The target was a universal stress protein from Desulfuromonadales, or possibly one domain of it.

Target sequence: MNARILIPVDDSETTEKAISGFLGNRTRFPDRITLLHVLEDKLSYRAIPEPQLASIRERAREAGYKFLEKFAERFREAGFNPELRLEEGDPIAVIKKIDAEEEIFLLVMARHEGGGEVSDILFGSITNAAMHKVNCPMLLF

Starting minibinder, 63 residues: MSLADRAAAYARRHGIDKKRYIFEIPGGVIAVSNEEDMERVLRYVPFTEEEKRKILEFQRRNQ

The predicted pose of the binder on its target:
Amino acid sequence: MNARILIPVDDSETTEKAISGFLGNRTRFPDRITLLHVLEDKLSYRAIPEPQLASIRERAREAGYKFLEKFAERFREAGFNPELRLEEGDPIAVIKKIDAEEEIFLLVMARHEGGGEVSDILFGSITNAAMHKVNCPMLLF
Amino acid sequence: MSLADRAAAYARRHGIDKKRYIFEIPGGVIAVSNEEDMERVLRYVPFTEEEKRKILEFQRRNQ
Repeated sequence: MNARILIPVDDSETTEKAISGFLGNRTRFPDRITLLHVLEDKLSYRAIPEPQLASIRERAREAGYKFLEKFAERFREAGFNPELRLEEGDPIAVIKKIDAEEEIFLLVMARHEGGGEVSDILFGSITNAAMHKVNCPMLLF
Repeated sequence: MSLADRAAAYARRHGIDKKRYIFEIPGGVIAVSNEEDMERVLRYVPFTEEEKRKILEFQRRNQ
């Protein structure tokens, strides 16, 4: 059974909410976990000559893997052996490509608590876009 | 109003047509786009009998 659980991670409060919710339910899920971090293109990169840009991108990749490793240690302490995946580009396009190539059983993301109005469930921009555009099952904390 | 009910209302309000089946777990919801995926989730995720009952009730209420 190839049941991939994909958990996108970044430096946000919603990432922490998703991870805490997932680990609180750990006995329900297979241990095939992929932690995904997406390095987004920056508009400022257009002003940088190619040799310098290549160096900046290499350092960004190194920092991205160190970032992923911090989350990986937390998952290992909980008894998982996560796969670490660093991609570049648009997060939704990356997720859709992974789903098309490798079939995602469960995409784990988080909701943002609303401001107390009737429609108080608020998804962050990436989560909302995934709800619209990605076909795989989603788990939302 | 349950978290699943609120998530379903959010999806309807924002035109999210792909996630038609929504059901609750502790602290969160699982949203799926079709019956095949719903059945796969119910098969592979070990829900308690009470959770299964609530999932079925939600499905009947929101069909």

The site centered on the target strand M138 to F141, which paired with the binder's second strand. Around it lay a nonpolar patch at target F105 and P137, a loop and helix running from target I121 to K133, and the positively charged target R28. Every structure and outcome here reflects a computational prediction rather than a laboratory measurement.

## Step 1: R13S, I16L, K18M, I30V

In the binder, helix residue R13 had no stable partner, and strand residue I30 touched target L139. Loop residues I16 and K18 lay along target M131 to K133, with K18 hydrogen bonding to target N135.

These substitutions were expected to weaken the complex greatly and were dropped. L16 kept its contacts, but M18 lost the hydrogen bond, V30 only grazed the target, and the first helix lost contact with target I121. No single substitution could be blamed.

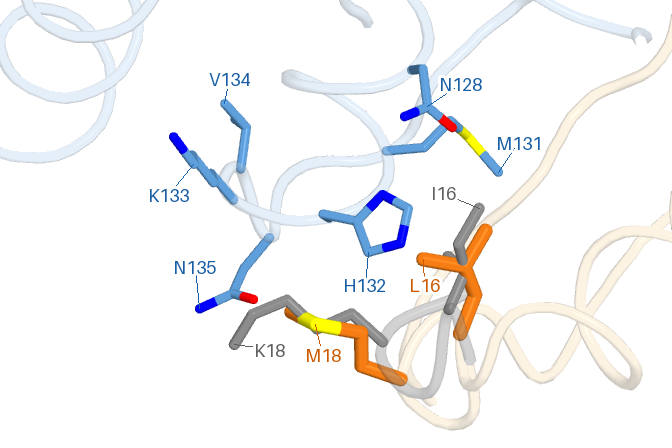
K18M and I16L near target M131, H132, K133 and N135, with old side chains gray, new ones orange and target residues blue. Throughout, dashed lines are the polar contacts of just the one model drawn; the text follows the consensus of the predictions, so the two can differ.

## Step 2: D37K, Y44N, P46K, E51D

On the binder's second helix, D37 touched target P137, and Y44 touched target M1 and F105. Further along, binder P46 rested against target R28, which formed a salt bridge with binder E51.

For this variant, predicted binding improved, making it the best design so far. D51 kept the salt bridge, K37 and N44 stayed on target P137 and F105, and K46 gained a backbone hydrogen bond with target R28. Proline lacks a backbone NH, so replacing it may have allowed that bond, although its contribution was not isolated.

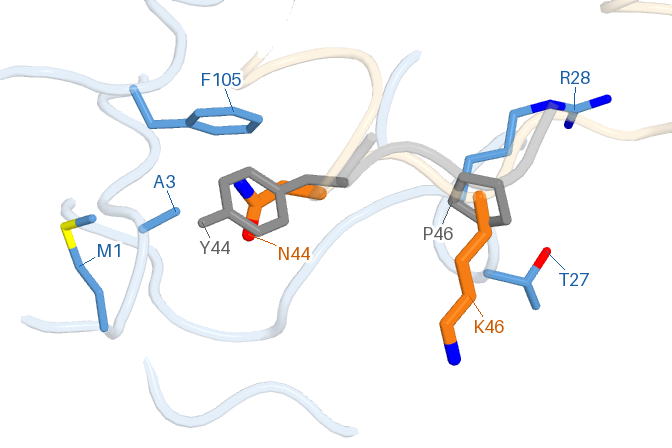
Y44N and P46K near target M1, R28 and F105.

## Step 3: K37E, R40L, K46F, T48S

Binder K37 touched target P137, while R40 formed a salt bridge with target E103. Binder loop residues K46 and, faintly, T48 met target R28.

Per the model, these substitutions probably impaired recognition, and they were discarded. F46 preserved the backbone bond, but L40 lost the salt bridge. Removing two positive charges near an acidic target residue may have contributed.

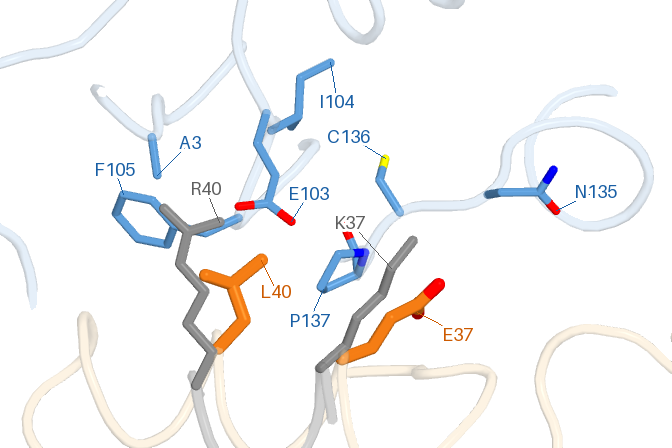
R40L and K37E near target E103, F105 and P137.

## Step 4: G28Y

G28, on the binder's second strand, only brushed target L140 and F141.

The variant was predicted to bind far more loosely than the best design so far, so glycine stayed. Y28 reached target N25, R28, L139 and F141, but the binder shifted and its first helix lost contacts with target I121 and F123. The ring was probably too bulky for the original arrangement.

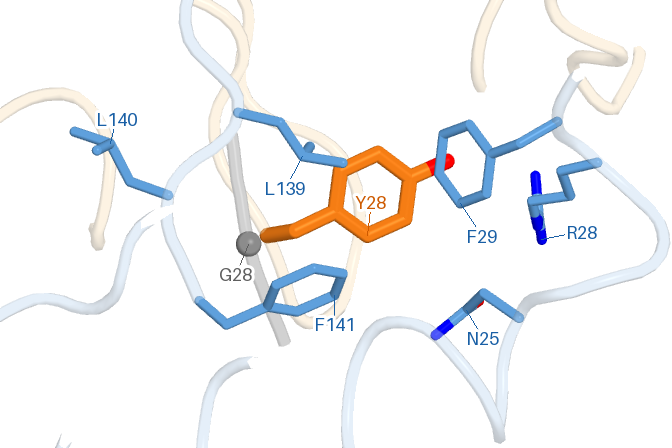
G28Y near target N25, R28, L139 and F141.

## Step 5: I30N

On the same binder strand, I30 nestled against target F29 and L139.

With I30N introduced, computed affinity fell sharply, and the substitution was dropped. N30 retained only target L139. A polar amide was probably a poor match for these nonpolar side chains, which cannot replace its hydrogen bonds to water.

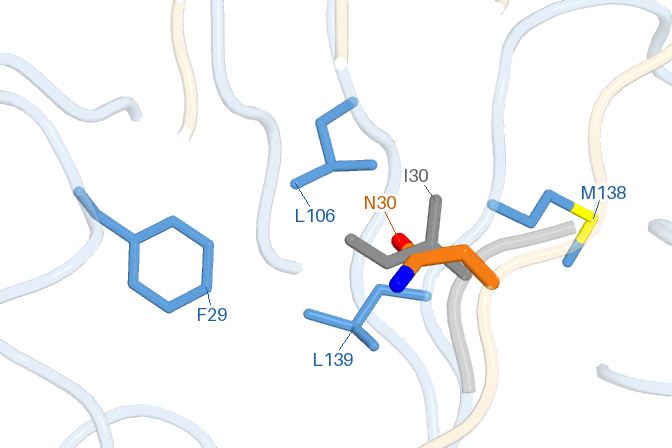
I30N near target F29, L106 and L139.

## Step 6: Y10W

Y10, on the binder's first helix, lay against target I121 and F123 and hydrogen bonded to target N128.

Y10W was expected to leave the complex about as strong as before, and tyrosine stayed. W10 touched target F123, N128 and M131 without the hydrogen bond. Its larger ring may have made up for what was lost.

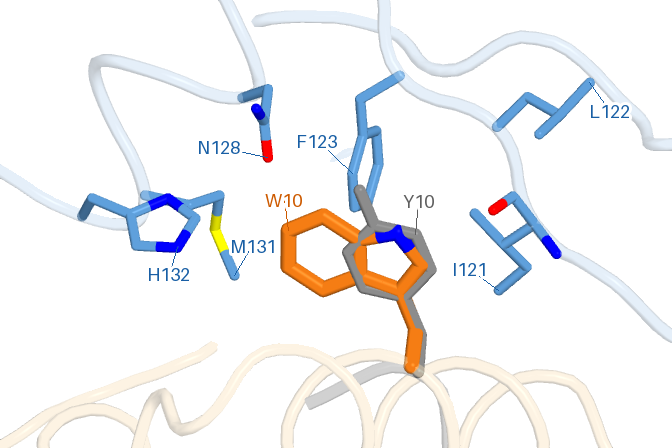
Y10W near target I121, F123, N128 and M131.

## Step 7: Y10L

Leucine next replaced the same tyrosine, whose ring and hydroxyl spanned target I121, F123 and N128.

For this variant, modelled binding deteriorated, so Y10 remained. L10 touched target D120, I121 and F123 but not N128. Since tryptophan was tolerated without the hydrogen bond, a large aromatic surface probably mattered more than the hydroxyl.

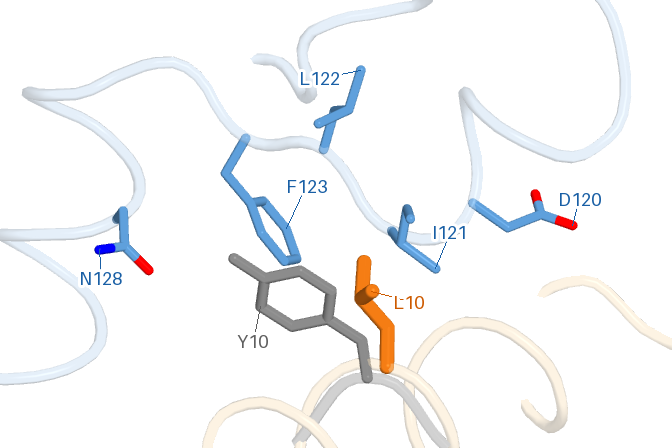
Y10L near target D120, I121, F123 and N128.

## Step 8: K18L, K19H, V29N, I30G

Binder K18 and K19 hydrogen bonded to the target loop V134 to C136. Binder V29 paired with target L140, and I30 touched target F29 and L139.

Per the model, recognition was probably severely impaired, and the set was discarded. The binder could not be placed reliably, so its new contacts were unknown. Losing two nonpolar, strand-favoring residues may have undermined the pairing.

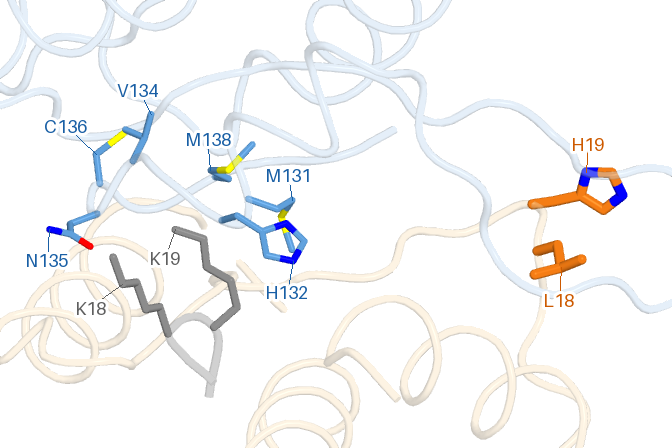
K19H and K18L, laid onto the earlier design's pose, near target M131, V134 and N135.

## Step 9: I30V

This substitution trimmed one carbon from binder I30, the partner of target F29 and L139.

The binder was predicted to be looser than the best design so far, so I30 stayed. V30 lost target F29 and only skimmed target L106, M138 and L139. Valine suits strands, so its shorter reach was the likely problem.

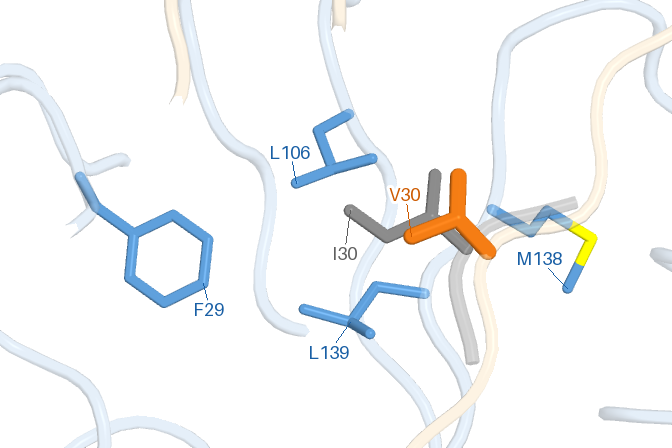
I30V near target F29, L106, M138 and L139.

## Step 10: K19L

Binder loop residue K19 leaned on target M131 and M138 and hydrogen bonded to the backbone of target V134 and C136.

With K19L introduced, predicted affinity rose, giving a new best design so far. L19 made only slight contact with target M131, so its own contacts did not explain the gain. Neighboring binder K18 now bonded to the backbone of target M131, H132 and V134, perhaps taking over the polar role.

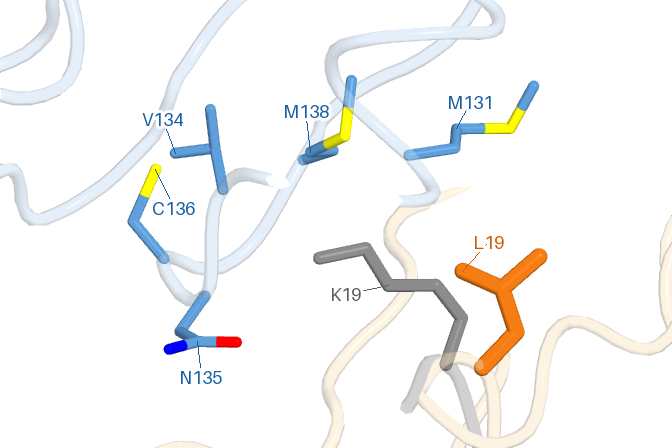
K19L near target M131, V134, C136 and M138.

## Step 11: K18R, K37D, N44E, D51E

Binder K18 held those backbone bonds, while K37, N44 and D51 met target P137, F105 and R28, respectively.

The substitutions were expected to weaken the complex and were not kept. R18 touched target N135 without the backbone bonds, while the other three retained their partners. The lost bonds or the added negative charge could have contributed, but the causes were entangled.

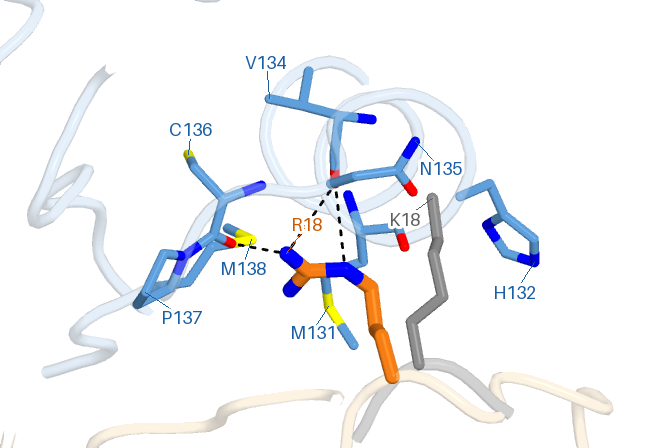
K18R near target M131, H132, V134 and N135.

## Step 12: V29I, I30L, A31P, V41G

Binder V29 and A31 paired with the backbone of target L140 and M138. Binder I30 touched target F29 and L139, and helix residue V41 covered target F105 and P137.

For this variant, predicted binding deteriorated greatly, and it was discarded. I29 kept its backbone bond, but L30 lost target F29, P31 lost its bond to target M138, and G41 scarcely reached the target. Proline cannot donate a backbone hydrogen bond, making broken strand pairing one plausible cause.

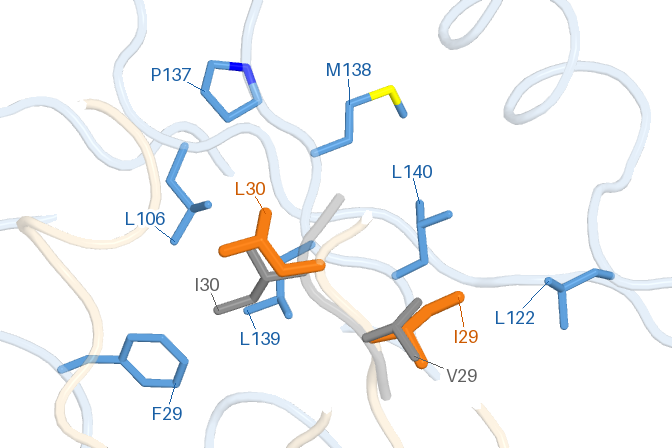
I30L and V29I near target F29, M138, L139 and L140.

## Step 13: D51E

D51, on the binder's third helix, formed a salt bridge with target R28.

Per the model, D51E probably impaired recognition, so aspartate stayed. E51 kept the bridge, but binder I25 lost target N25 and F29, and binder P26 lost target R28. The longer side chain may have held the arginine in a position less suited to nearby packing.

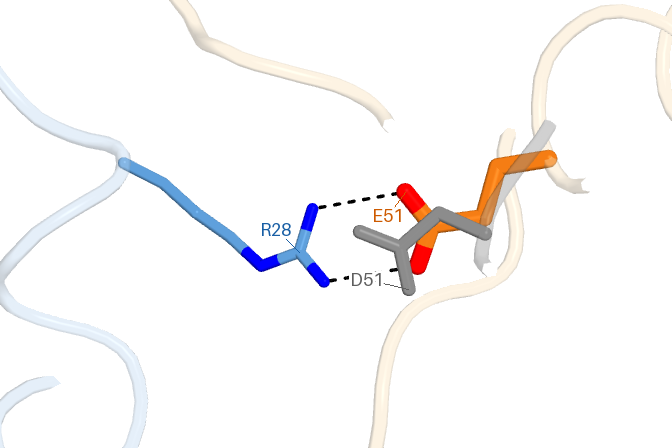
D51E beside target R28.

## Step 14: A31N

Binder strand residue A31 shared a backbone hydrogen bond with target M138.

A31N was expected to weaken the complex and was dropped. The bond survived, but binder V29 lost its packing against target L140. A larger, polar side chain may have fitted poorly alongside the paired strands.

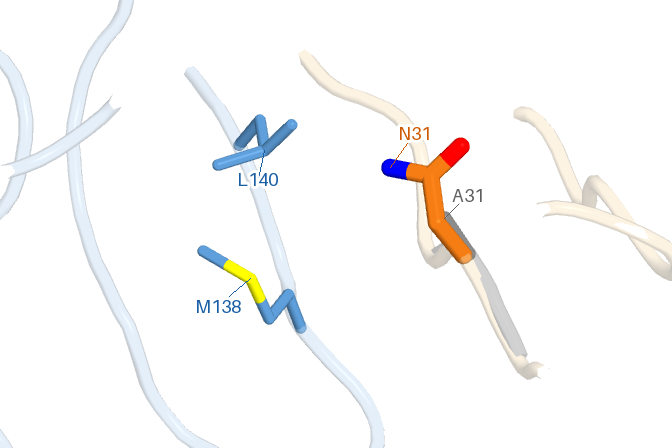
A31N near target M138 and L140.

## Step 15: D51N

This substitution neutralized binder D51, the salt bridge partner of target R28, while preserving its size.

The variant was computed to be looser than the best design so far and was set aside. N51 made only a hydrogen bond to the arginine, and binder I25 lost contacts. Together with step 13, this suggested that both charge and length mattered.

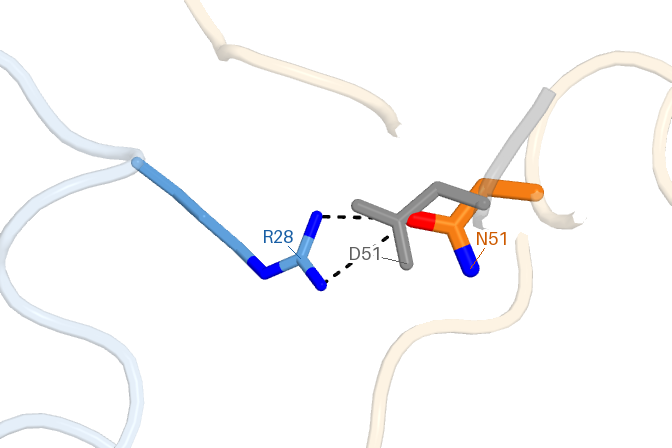
D51N beside target R28.

## Step 16: G28A

Alanine added a methyl group to binder G28, which lightly touched target L140 and F141.

With G28A introduced, modelled affinity rose, and the substitution was kept. A28 settled against target F141, although binder I25 lost target L139 and F141, and binder I30 lost target L139. The methyl probably filled a space too small for tyrosine, and may also have stiffened the strand.

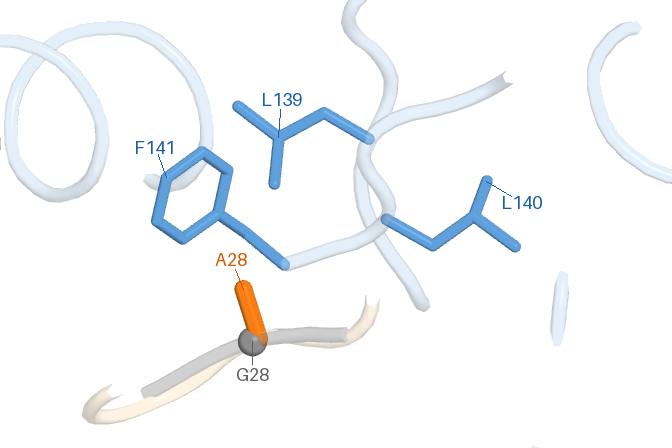
G28A near target L139, L140 and F141.

## Step 17: L3S

L3, early in the binder's first helix, rested on target I121.

L3S was expected to weaken the complex greatly, so leucine stayed. S3 hydrogen bonded to target R111 instead, and binder R6 lost its bond to the backbone of target S119. The new polar contact apparently could not replace the nonpolar packing.

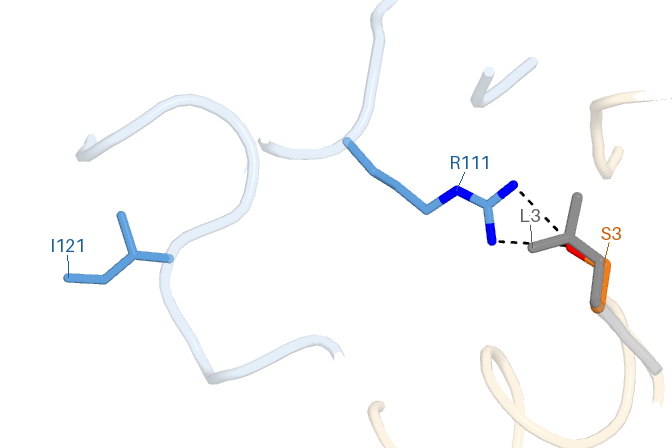
L3S near target R111 and I121.

## The resulting design

The overall best design came from step 16 and carried K19L, G28A, D37K, Y44N, P46K and E51D. It was predicted to bind far better than the starting design, with a confidently modelled interface.

Final sequence: MSLADRAAAYARRHGIDKLRYIFEIPGAVIAVSNEEKMERVLRNVKFTEEDKRKILEFQRRNQ

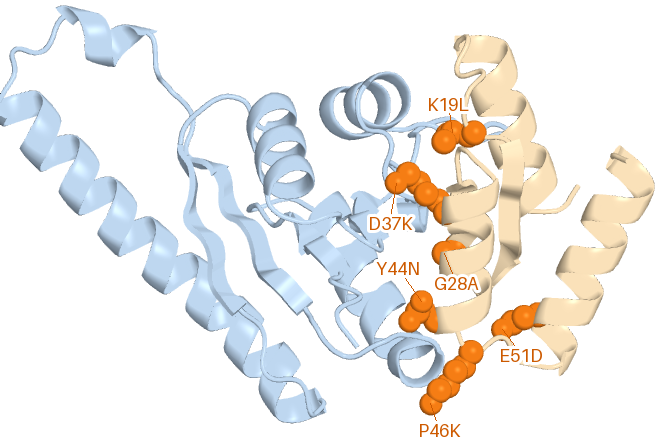
The final complex, with the target pale blue, the binder pale orange and side chains that differ from the start as orange spheres.

## What the target wanted

The predictions favored a binder strand paired with target M138 and L140 through V29 and A31. Along it, they preferred alanine at 28, the full nonpolar reach of isoleucine at 30, and alanine over asparagine at 31. On the first helix, they favored leucine at 3 and a large aromatic residue at 10, facing the patch around target I121 and F123.

Elsewhere, they favored a short, negative aspartate at 51 against target R28, and leucine over lysine at 19. Binder K18, the positive K37 and R40 near target E103, V41 on target F105 and P137, and the backbone bond at 46 also supported the modelled interface, but were changed only in groups.

The predictions argued against a bulky ring at 28, a shorter or polar residue at 30, serine at 3, leucine at 10, and a longer or neutral residue at 51. Proline within the paired strand was also suspect, although it was never tried alone.